Interviewer: The target is a bacterial superoxide dismutase, possibly one domain of it: MAYSLPQLPYDYAALEPYIDELTMKIHHDRHHQTYVDNLNQALELYPAAKDWTLSQLLANLAELPDQVAMTIRNNGGGHANHSLFWESLTPNPPKMPPQQLLIAITTAFGSFEKFKRQFATTAQQVFGSGWTWLVIDEDGQLAITATANQDSPLMLDQVPLLGIDVWEHAYYLQYQNRRLEYITAFWQVVNWTKVTERWGKNSD

The starting design is an 80-residue minibinder: GAREAARREYERLMRILRPQEASFLPRFAAARARIAELSRQVARDPGSARLRQALGDVQFVLQPDELMLKDLREETAKYQ

Predicted starting complex, target first:
């Protein structure tokens, strides 16, 4: 079955003034759609993997033929990362994570404010194109990590809970080279309810 | 009216497009030069996985910026 572009769960302008309408339109309708199209094209060349989930594809890249592995890595990662990203944002964010997640973040990082500072520092320090993530790591612990380009934490047996896209296509129309202003604005649109749901399903 | 609203949207998009072009066009030229050089190296050593990977990486990083500028220009053209 072919992959498809997931519908945006809110209007293109819904995250204003933190993420502008034109960025959301281009980022979702063109960039994410391109990753989906290229992923589907690669899978037509390797039908043995057509029944694999996206998570299985990304976790098992070494089992893929060299001819399609790079395309599936890049475009499967792009599809996975952006699918998570849209759901991680909301026009009606809670101010804080729900109490269970807040306790887990505080235990792992010292405080919610220390978590945000470490996350923002990591995101600011991504050299070139990439992402910063809150994950459940291989040992079942909350951790902050970064990935290059469109690589996914799923490739490292980590469970992504929240990601910030720091490719310039994610922020440059509104923020230009001021990545830290974009990261600061990102906190105003995080869907902590969705992050908590992901954490709850993958904790135990 | 509709004409005036379209003119305002055109002007807004041009304020976005012009700084994008000024910022990104030198990087596009450098990236295209790197792609041309890597393409020549791949042609001279077609069995090199390392060179094919390097070429693919530069191409993959460049594509979203080119697509964004193309789409911004197309959006601007709708209001001319």
């Amino acid at each position: 079955m072919a992959y498809s572009l997931p519908q945006l769960p809110y209007d293109y302008a819904a995250l204003e003034p933190y993420i502008d309408e034109l960025t959301m339109k281009i980022h979702h309708d063109r960039h994410h759609q391109t990753y989906v199209d290229n992923l589907n094209q690669a899978l037509e060349l390797y039908p043995a993997a057509k029944d694999w989930t996206l998570s299985q594809l990304l976790a098992n890249l070494a089992e893929l033929p060299d001819q399609v592995a790079m395309t599936i890595r890049n475009n499967g990662g792009g599809h996975a990362n952006h699918s998570l990203f849209w759901e991680s944002l909301t026009p009606n964010p809670p101010k804080m994570p729900p109490q269970q997640l807040l306790i887990a973040i505080t235990t792992a990082f010292g405080s919610f404010e220390k978590f945000k500072r470490q996350f923002a520092t990591t995101a600011q320090q991504v050299f070139g194109s990439g992402w910063t993530w809150l994950v459940i790591d291989e040992d079942g612990q909350l951790a902050i990590t970064a990935t290059a380009n469109q690589d996914s934490p799923l490739m490292l047996d980590q469970v992504p809970l929240l990601g910030i896209d720091v490719w310039e296509h994610a922020y440059y129309l509104q923020y230009q080279n001021r990545r830290l202003e974009y990261i600061t604005a990102f906190w105003q649109v995080v869907n902590w309810t969705k992050v908590t749901e992901r954490w709850g399903k993958n904790s135990d | 009216g509709a004409r005036e609203a379209a003119r305002r949207e055109y002007e807004r998009l041009m304020r976005i497009l012009r700084p994008q072009e000024a910022s990104f066009l030198p990087r596009f030229a450098a990236a295209r030069a790197r792609i041309a050089e890597l393409s020549r190296q791949v042609a001279r050593d077609p069995g090199s996985a390392r060179l094919r990977q390097a070429l693919g990486d530069v191409q993959f990083v460049l594509q979203p910026d080119e697509l964004m500028l193309k789409d911004l220009r197309e959006e601007t053209a709708k209001y001319q």

Where do they meet?

Designer: Every structure and outcome here is computed, with effects judged by how a model rates the interface. The binder's first helix lies against target Glu168, Tyr172 and Leu173. Its second runs past target Ile26, Arg30 and His31 to the aromatic Tyr35 and Trp167, and on to Met70. Each candidate is compared with the incumbent, the best design so far.

Interviewer: What do the substitutions Phe24→Asn/Arg27→Tyr do in the first helix?

Designer: This candidate is expected to be a much weaker binder. Arg27 had a salt bridge to target Glu168, which Phe24 grazed. Tyrosine cannot supply that charge, but the model finds no reliable placement, so the new contacts are unknown.

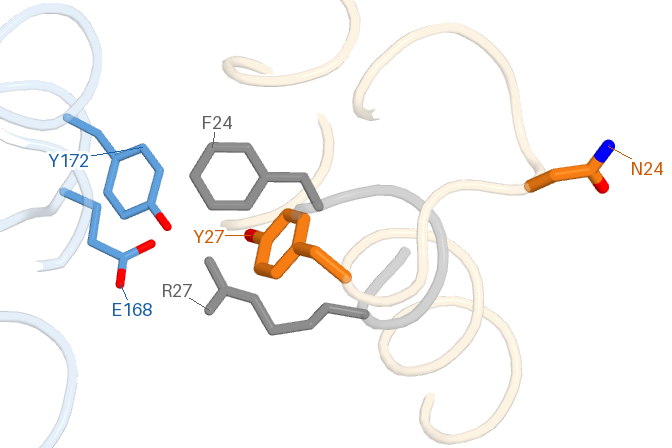
Phe24→Asn/Arg27→Tyr overlaid on the earlier pose near target Glu168 and Tyr172, with old side chains gray, new ones orange and target residues blue. In every panel, a dashed line is a polar contact in that particular model; a bond that most other predictions lack is treated as absent in the text.

Interviewer: And Pro64→Ile/Lys78→Arg, in the second helix?

Designer: It outperforms by a wide margin in silico and becomes the incumbent. Proline touched target Trp167; isoleucine reaches Tyr35 too, while position 78 makes no lasting contact either way. Better aromatic packing and relief from a helix-straining proline are plausible causes, though neither substitution is tested alone.

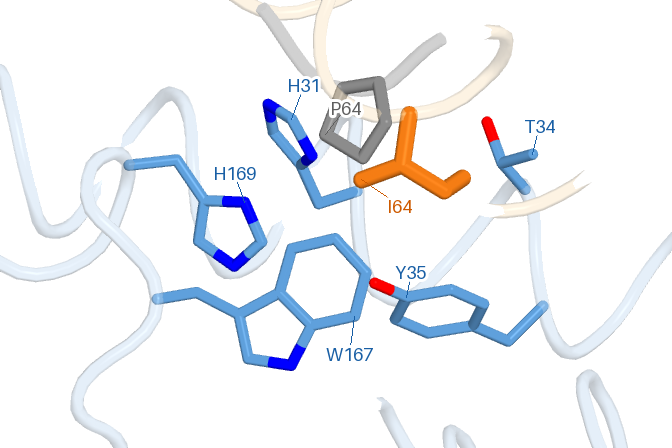
Pro64→Ile beside target Tyr35 and Trp167.

Interviewer: What about Asp57→Glu/Leu67→Pro, in the same helix?

Designer: A far weaker binder is expected. Position 57 trades a salt bridge with target Arg73 for a hydrogen bond to Asn149. Position 67 loses its packing on target His31 and Thr34, and proline may distort the helix.

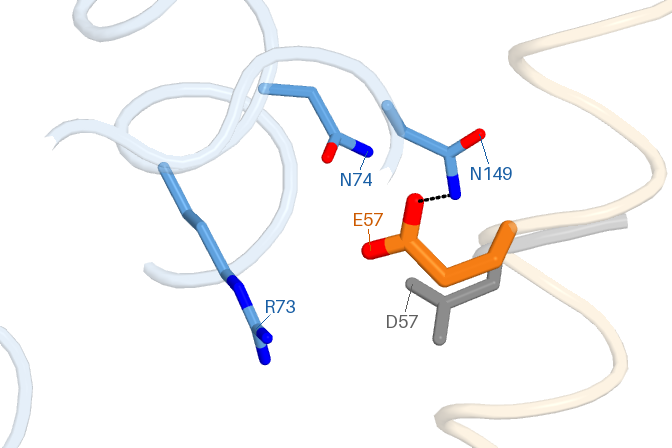
Asp57→Glu near target Arg73 and Asn149.

Interviewer: How does Ile64→Asn/Asp71→Ser fare?

Designer: It outperforms in silico and takes over as incumbent. Asn64 keeps both aromatic contacts and adds a hydrogen bond to target Tyr35. Ser71 gives up aspartate's salt bridge to target Arg30 and hydrogen bond to His31, but hydrogen-bonds to Arg30 and still packs on Ile26. Small polar groups seem to suit both spots.

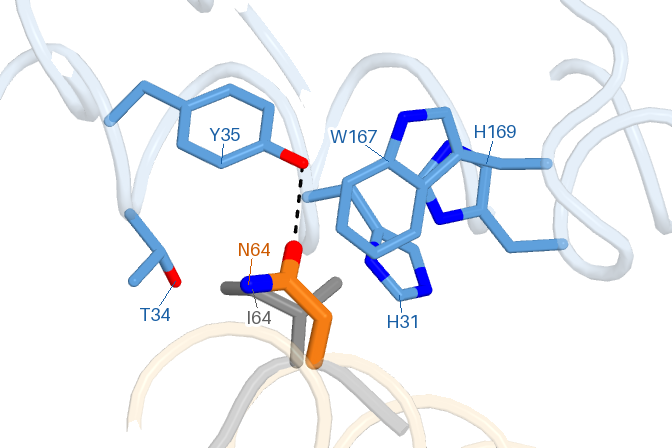
Ile64→Asn beside target Tyr35 and Trp167.

Interviewer: Then Leu13→Tyr/Asp57→Val/Val61→Ile, across both helices?

Designer: In silico, it underperforms badly. Tyr13 loses a light contact with target Leu22, and Val57 only brushes Asn149. Position 61 leaves target Trp167 for Asn149, exchanging an aromatic partner for a polar one, which may account for some of the drop.

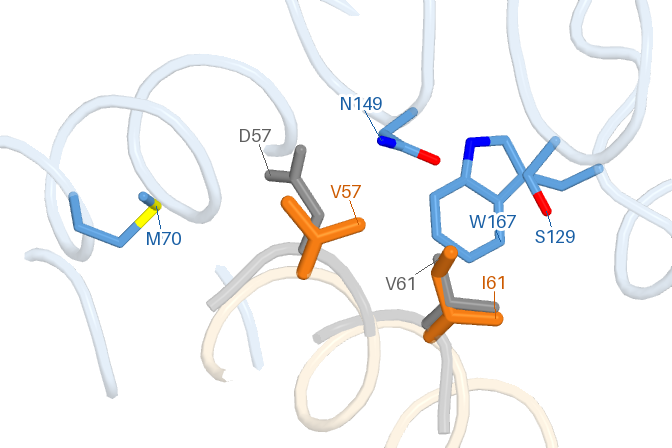
Val61→Ile and Asp57→Val near target Asn149 and Trp167.

Interviewer: What happens with Arg27→Lys/Ser71→Trp?

Designer: Predicted binding is about unchanged, so the incumbent stays. Lys27 only skims target Glu168, losing the salt bridge. Trp71 drops the hydrogen bond to target Arg30 but adds packing on His31, while binder Leu67 loses both those partners. The bulk may simply replace a neighbor's contacts.

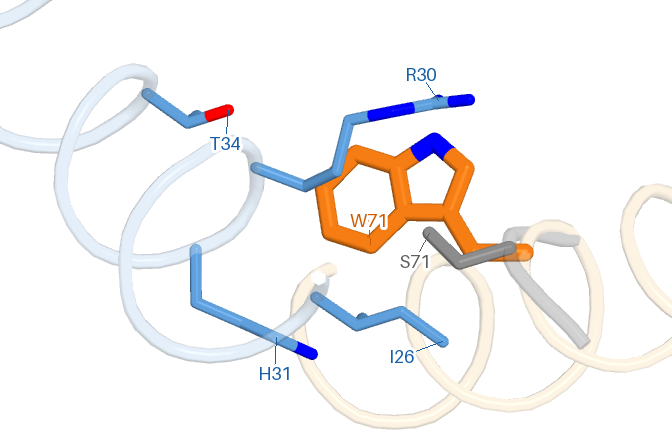
Ser71→Trp against target Ile26, Arg30 and His31.

Interviewer: And Leu13→Met/Glu75→Leu, one in each helix?

Designer: It comes out level in silico. Met13 rests more fully on target Leu22. Leu75 keeps target Ile26 but loses glutamate's contact with Leu22 and salt bridge to Arg30. Gains and losses may cancel.

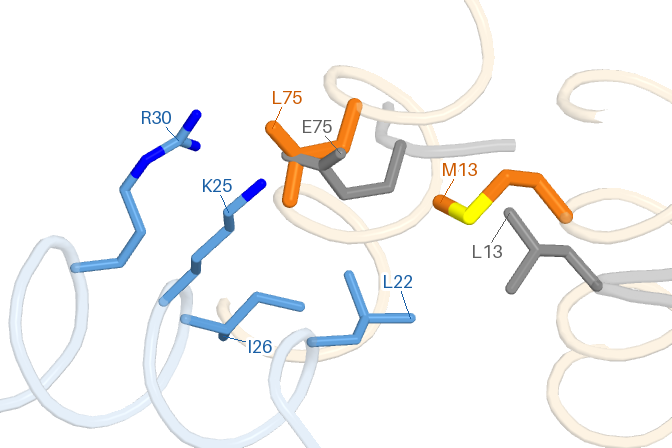
Glu75→Leu and Leu13→Met near target Leu22, Ile26 and Arg30.

Interviewer: What of Glu11→Arg/Ser71→Arg?

Designer: The candidate is expected to be a much weaker binder. Position 11, in the first helix, stays clear of the target. Arg71 replaces a hydrogen bond to target Arg30 with a nearby positive charge, and binder Glu74 loses its salt bridge there. Repulsion is the likely explanation.

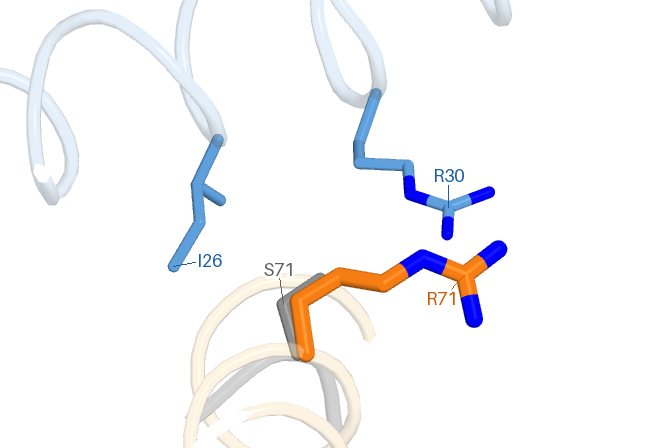
Ser71→Arg beside target Ile26 and Arg30.

Interviewer: How about Pro19→Asn/Gln20→Asn, in the first helix?

Designer: It makes little difference in silico. Position 19 loses a faint contact with target Tyr172, while the shorter amide at 20 still lies against that ring, apparently an adequate replacement.

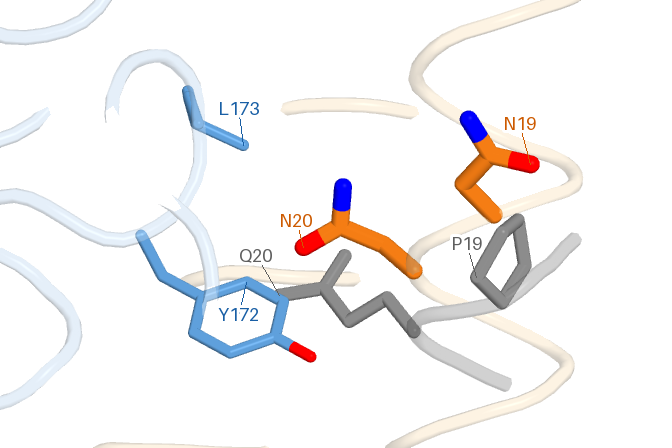
Pro19→Asn/Gln20→Asn near target Tyr172 and Leu173.

Interviewer: And Gln63→Lys/Asn64→Ile/Ser71→Trp, along the second?

Designer: Expected binding is similar to the incumbent's. Position 63, previously free, just reaches target Asn38. Ile64 and Trp71 forfeit hydrogen bonds to target Tyr35 and Arg30 but retain their packing, with Trp71 adding His31. Those bonds therefore look replaceable.

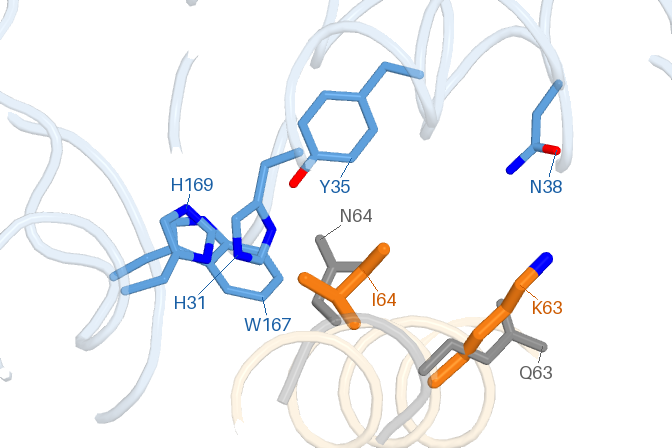
Asn64→Ile and Gln63→Lys near target Tyr35, Asn38 and Trp167.

Interviewer: What does Arg27→Lys/Leu67→Thr/Glu75→Ser give?

Designer: This one underperforms in silico. Lys27 preserves the salt bridge to target Glu168. Thr67 keeps target His31 but loses Arg30, and Ser75 holds only Leu22, giving up Ile26 and the Arg30 salt bridge. Shortening both side chains probably leaves Arg30 poorly covered.

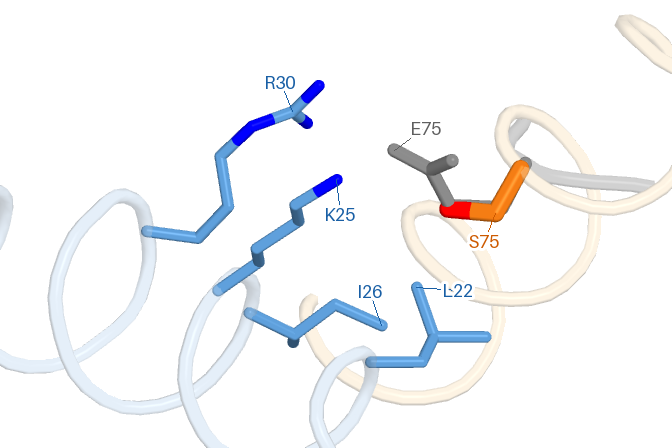
Glu75→Ser near target Leu22, Ile26 and Arg30.

Interviewer: And Gln53→Met/Arg78→Lys, toward opposite ends of the second helix?

Designer: The prediction hardly moves. Gln53 packed on target Met70, whereas methionine only grazes it and Arg73. Lys78 avoids arginine's closeness to the like-charged target Lys25. Both positions seem peripheral.

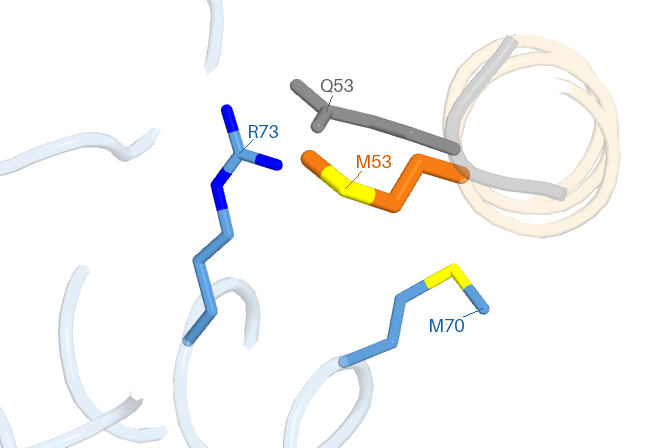
Gln53→Met near target Met70 and Arg73.

Interviewer: What about Phe24→Tyr/Phe60→Leu/Leu72→Ile?

Designer: It is expected to be a weaker binder. Tyr24 turns packing on target Glu168 into a hydrogen bond, and Ile72 keeps leucine's contact with Leu173. Leu60, midway along the second helix, retains target Asn74, Gln150 and Trp167 but loses Tyr35 and Asn149. I suspect the smaller side chain underfills that pocket.

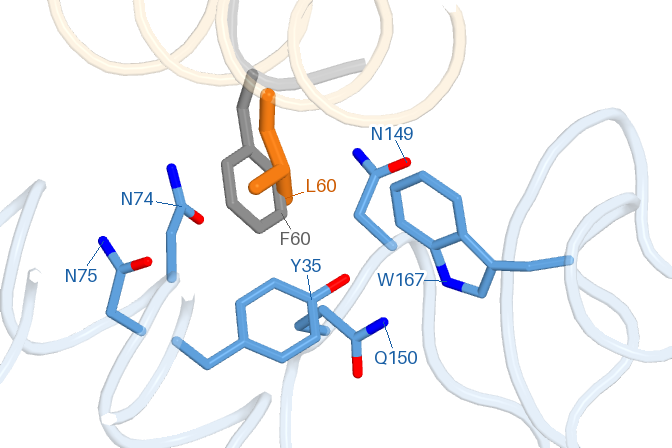
Phe60→Leu among target Tyr35, Asn74, Asn149, Gln150 and Trp167.

Interviewer: How does Gln20→Ile/Asn64→Leu/Met68→Tyr compare?

Designer: It roughly ties in silico. Ile20 adds target Leu173 to its Tyr172 contact. Leu64 keeps its aromatic packing, swapping the Tyr35 hydrogen bond for a backbone one with target His31. Tyr68, in the second helix, leaves target Glu168, gains His31 and hydrogen-bonds to the backbone of Leu173. The contacts don't explain why these additions bring no gain.

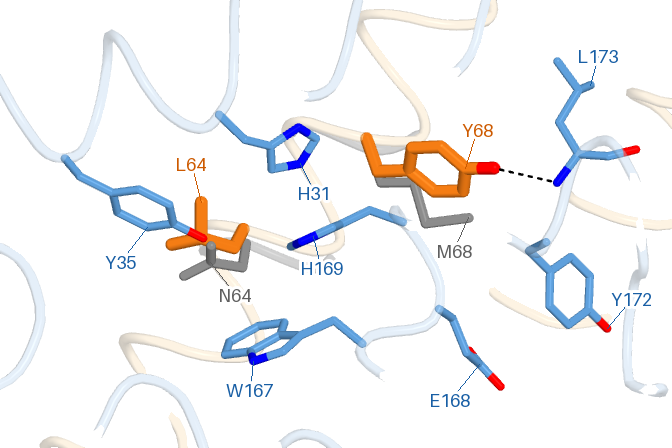
Met68→Tyr and Asn64→Leu near target His31, Tyr35, Tyr172 and Leu173.

Interviewer: And Gln20→Met/Phe24→Tyr/Met68→Ser?

Designer: This candidate is expected to be a stronger binder and becomes the incumbent. Met20 stays on target Tyr172. Tyr24 still packs on target Glu168, now hydrogen-bonding to it and reaching Tyr172. Ser68 exchanges packing on target Glu168, His169 and Tyr172 for a hydrogen bond to His31. Shrinking 68 may make room for the first helix.

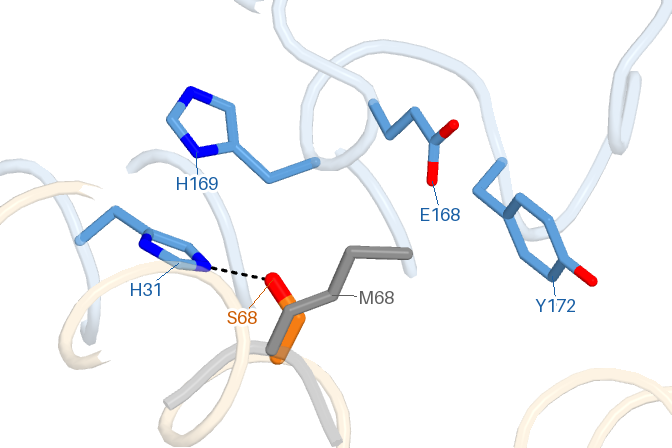
Met68→Ser near target His31, Glu168, His169 and Tyr172.

Interviewer: What follows from Tyr24→Phe/Arg27→Lys/Ser68→Ala?

Designer: There is no clear change in silico. Phe24 keeps its packing and Lys27 the salt bridge to target Glu168, while Ala68 lightly touches His31 and His169. The hydrogen bonds from 24 and 68 both vanish, suggesting that shape matters more than those hydroxyls.

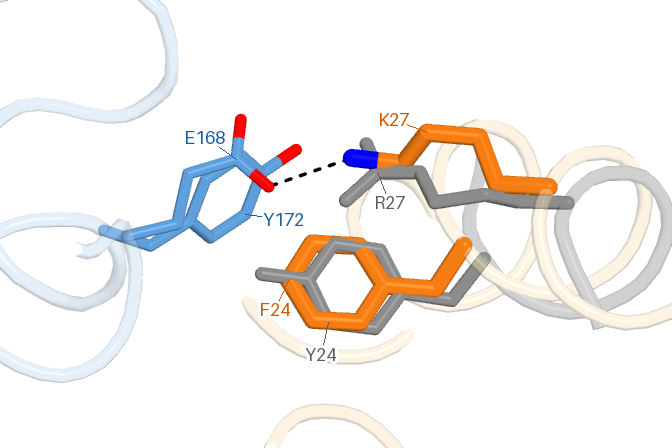
Tyr24→Phe and Arg27→Lys beside target Glu168 and Tyr172.

Interviewer: Which design is best overall?

Designer: The one carrying Gln20→Met/Phe24→Tyr/Pro64→Asn/Met68→Ser/Asp71→Ser/Lys78→Arg. It far outperforms the start in silico, with a confidently modelled interface.

Its sequence is: GAREAARREYERLMRILRPMEASYLPRFAAARARIAELSRQVARDPGSARLRQALGDVQFVLQNDELSLKSLREETARYQ

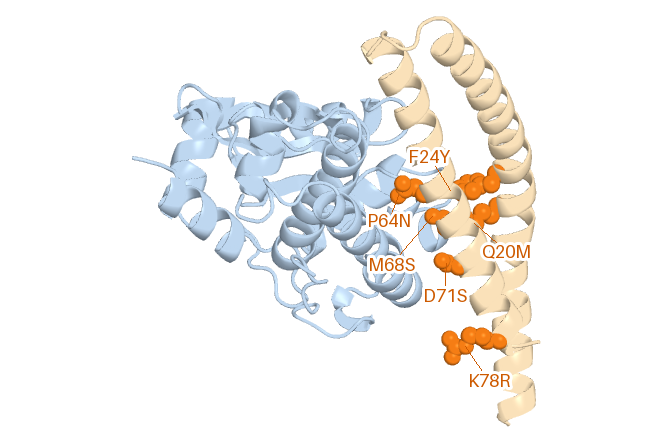
The final complex, with the target pale blue, the binder pale orange and side chains differing from the start as orange spheres.

Interviewer: What does this target want from a binder?

Designer: Since the substitutions came in groups, individual preferences are inferences. The predictions favor covering target Tyr35 and Trp167 with phenylalanine at binder position 60, valine at 61, and asparagine or a branched hydrophobic residue at 64. Around target Glu168 and Tyr172, they favor an aromatic ring at 24 and a positive charge at 27, with methionine at 20 and a small residue at 68.

Near target Ile26, Arg30 and His31, they favor leucine at 67, an uncharged residue at 71 and glutamate at 74. They argue against arginine facing Arg30, proline at 64 or 67, and shrinking 60 or 67. Extra bulk or hydrogen bonds bring no dependable predicted gain.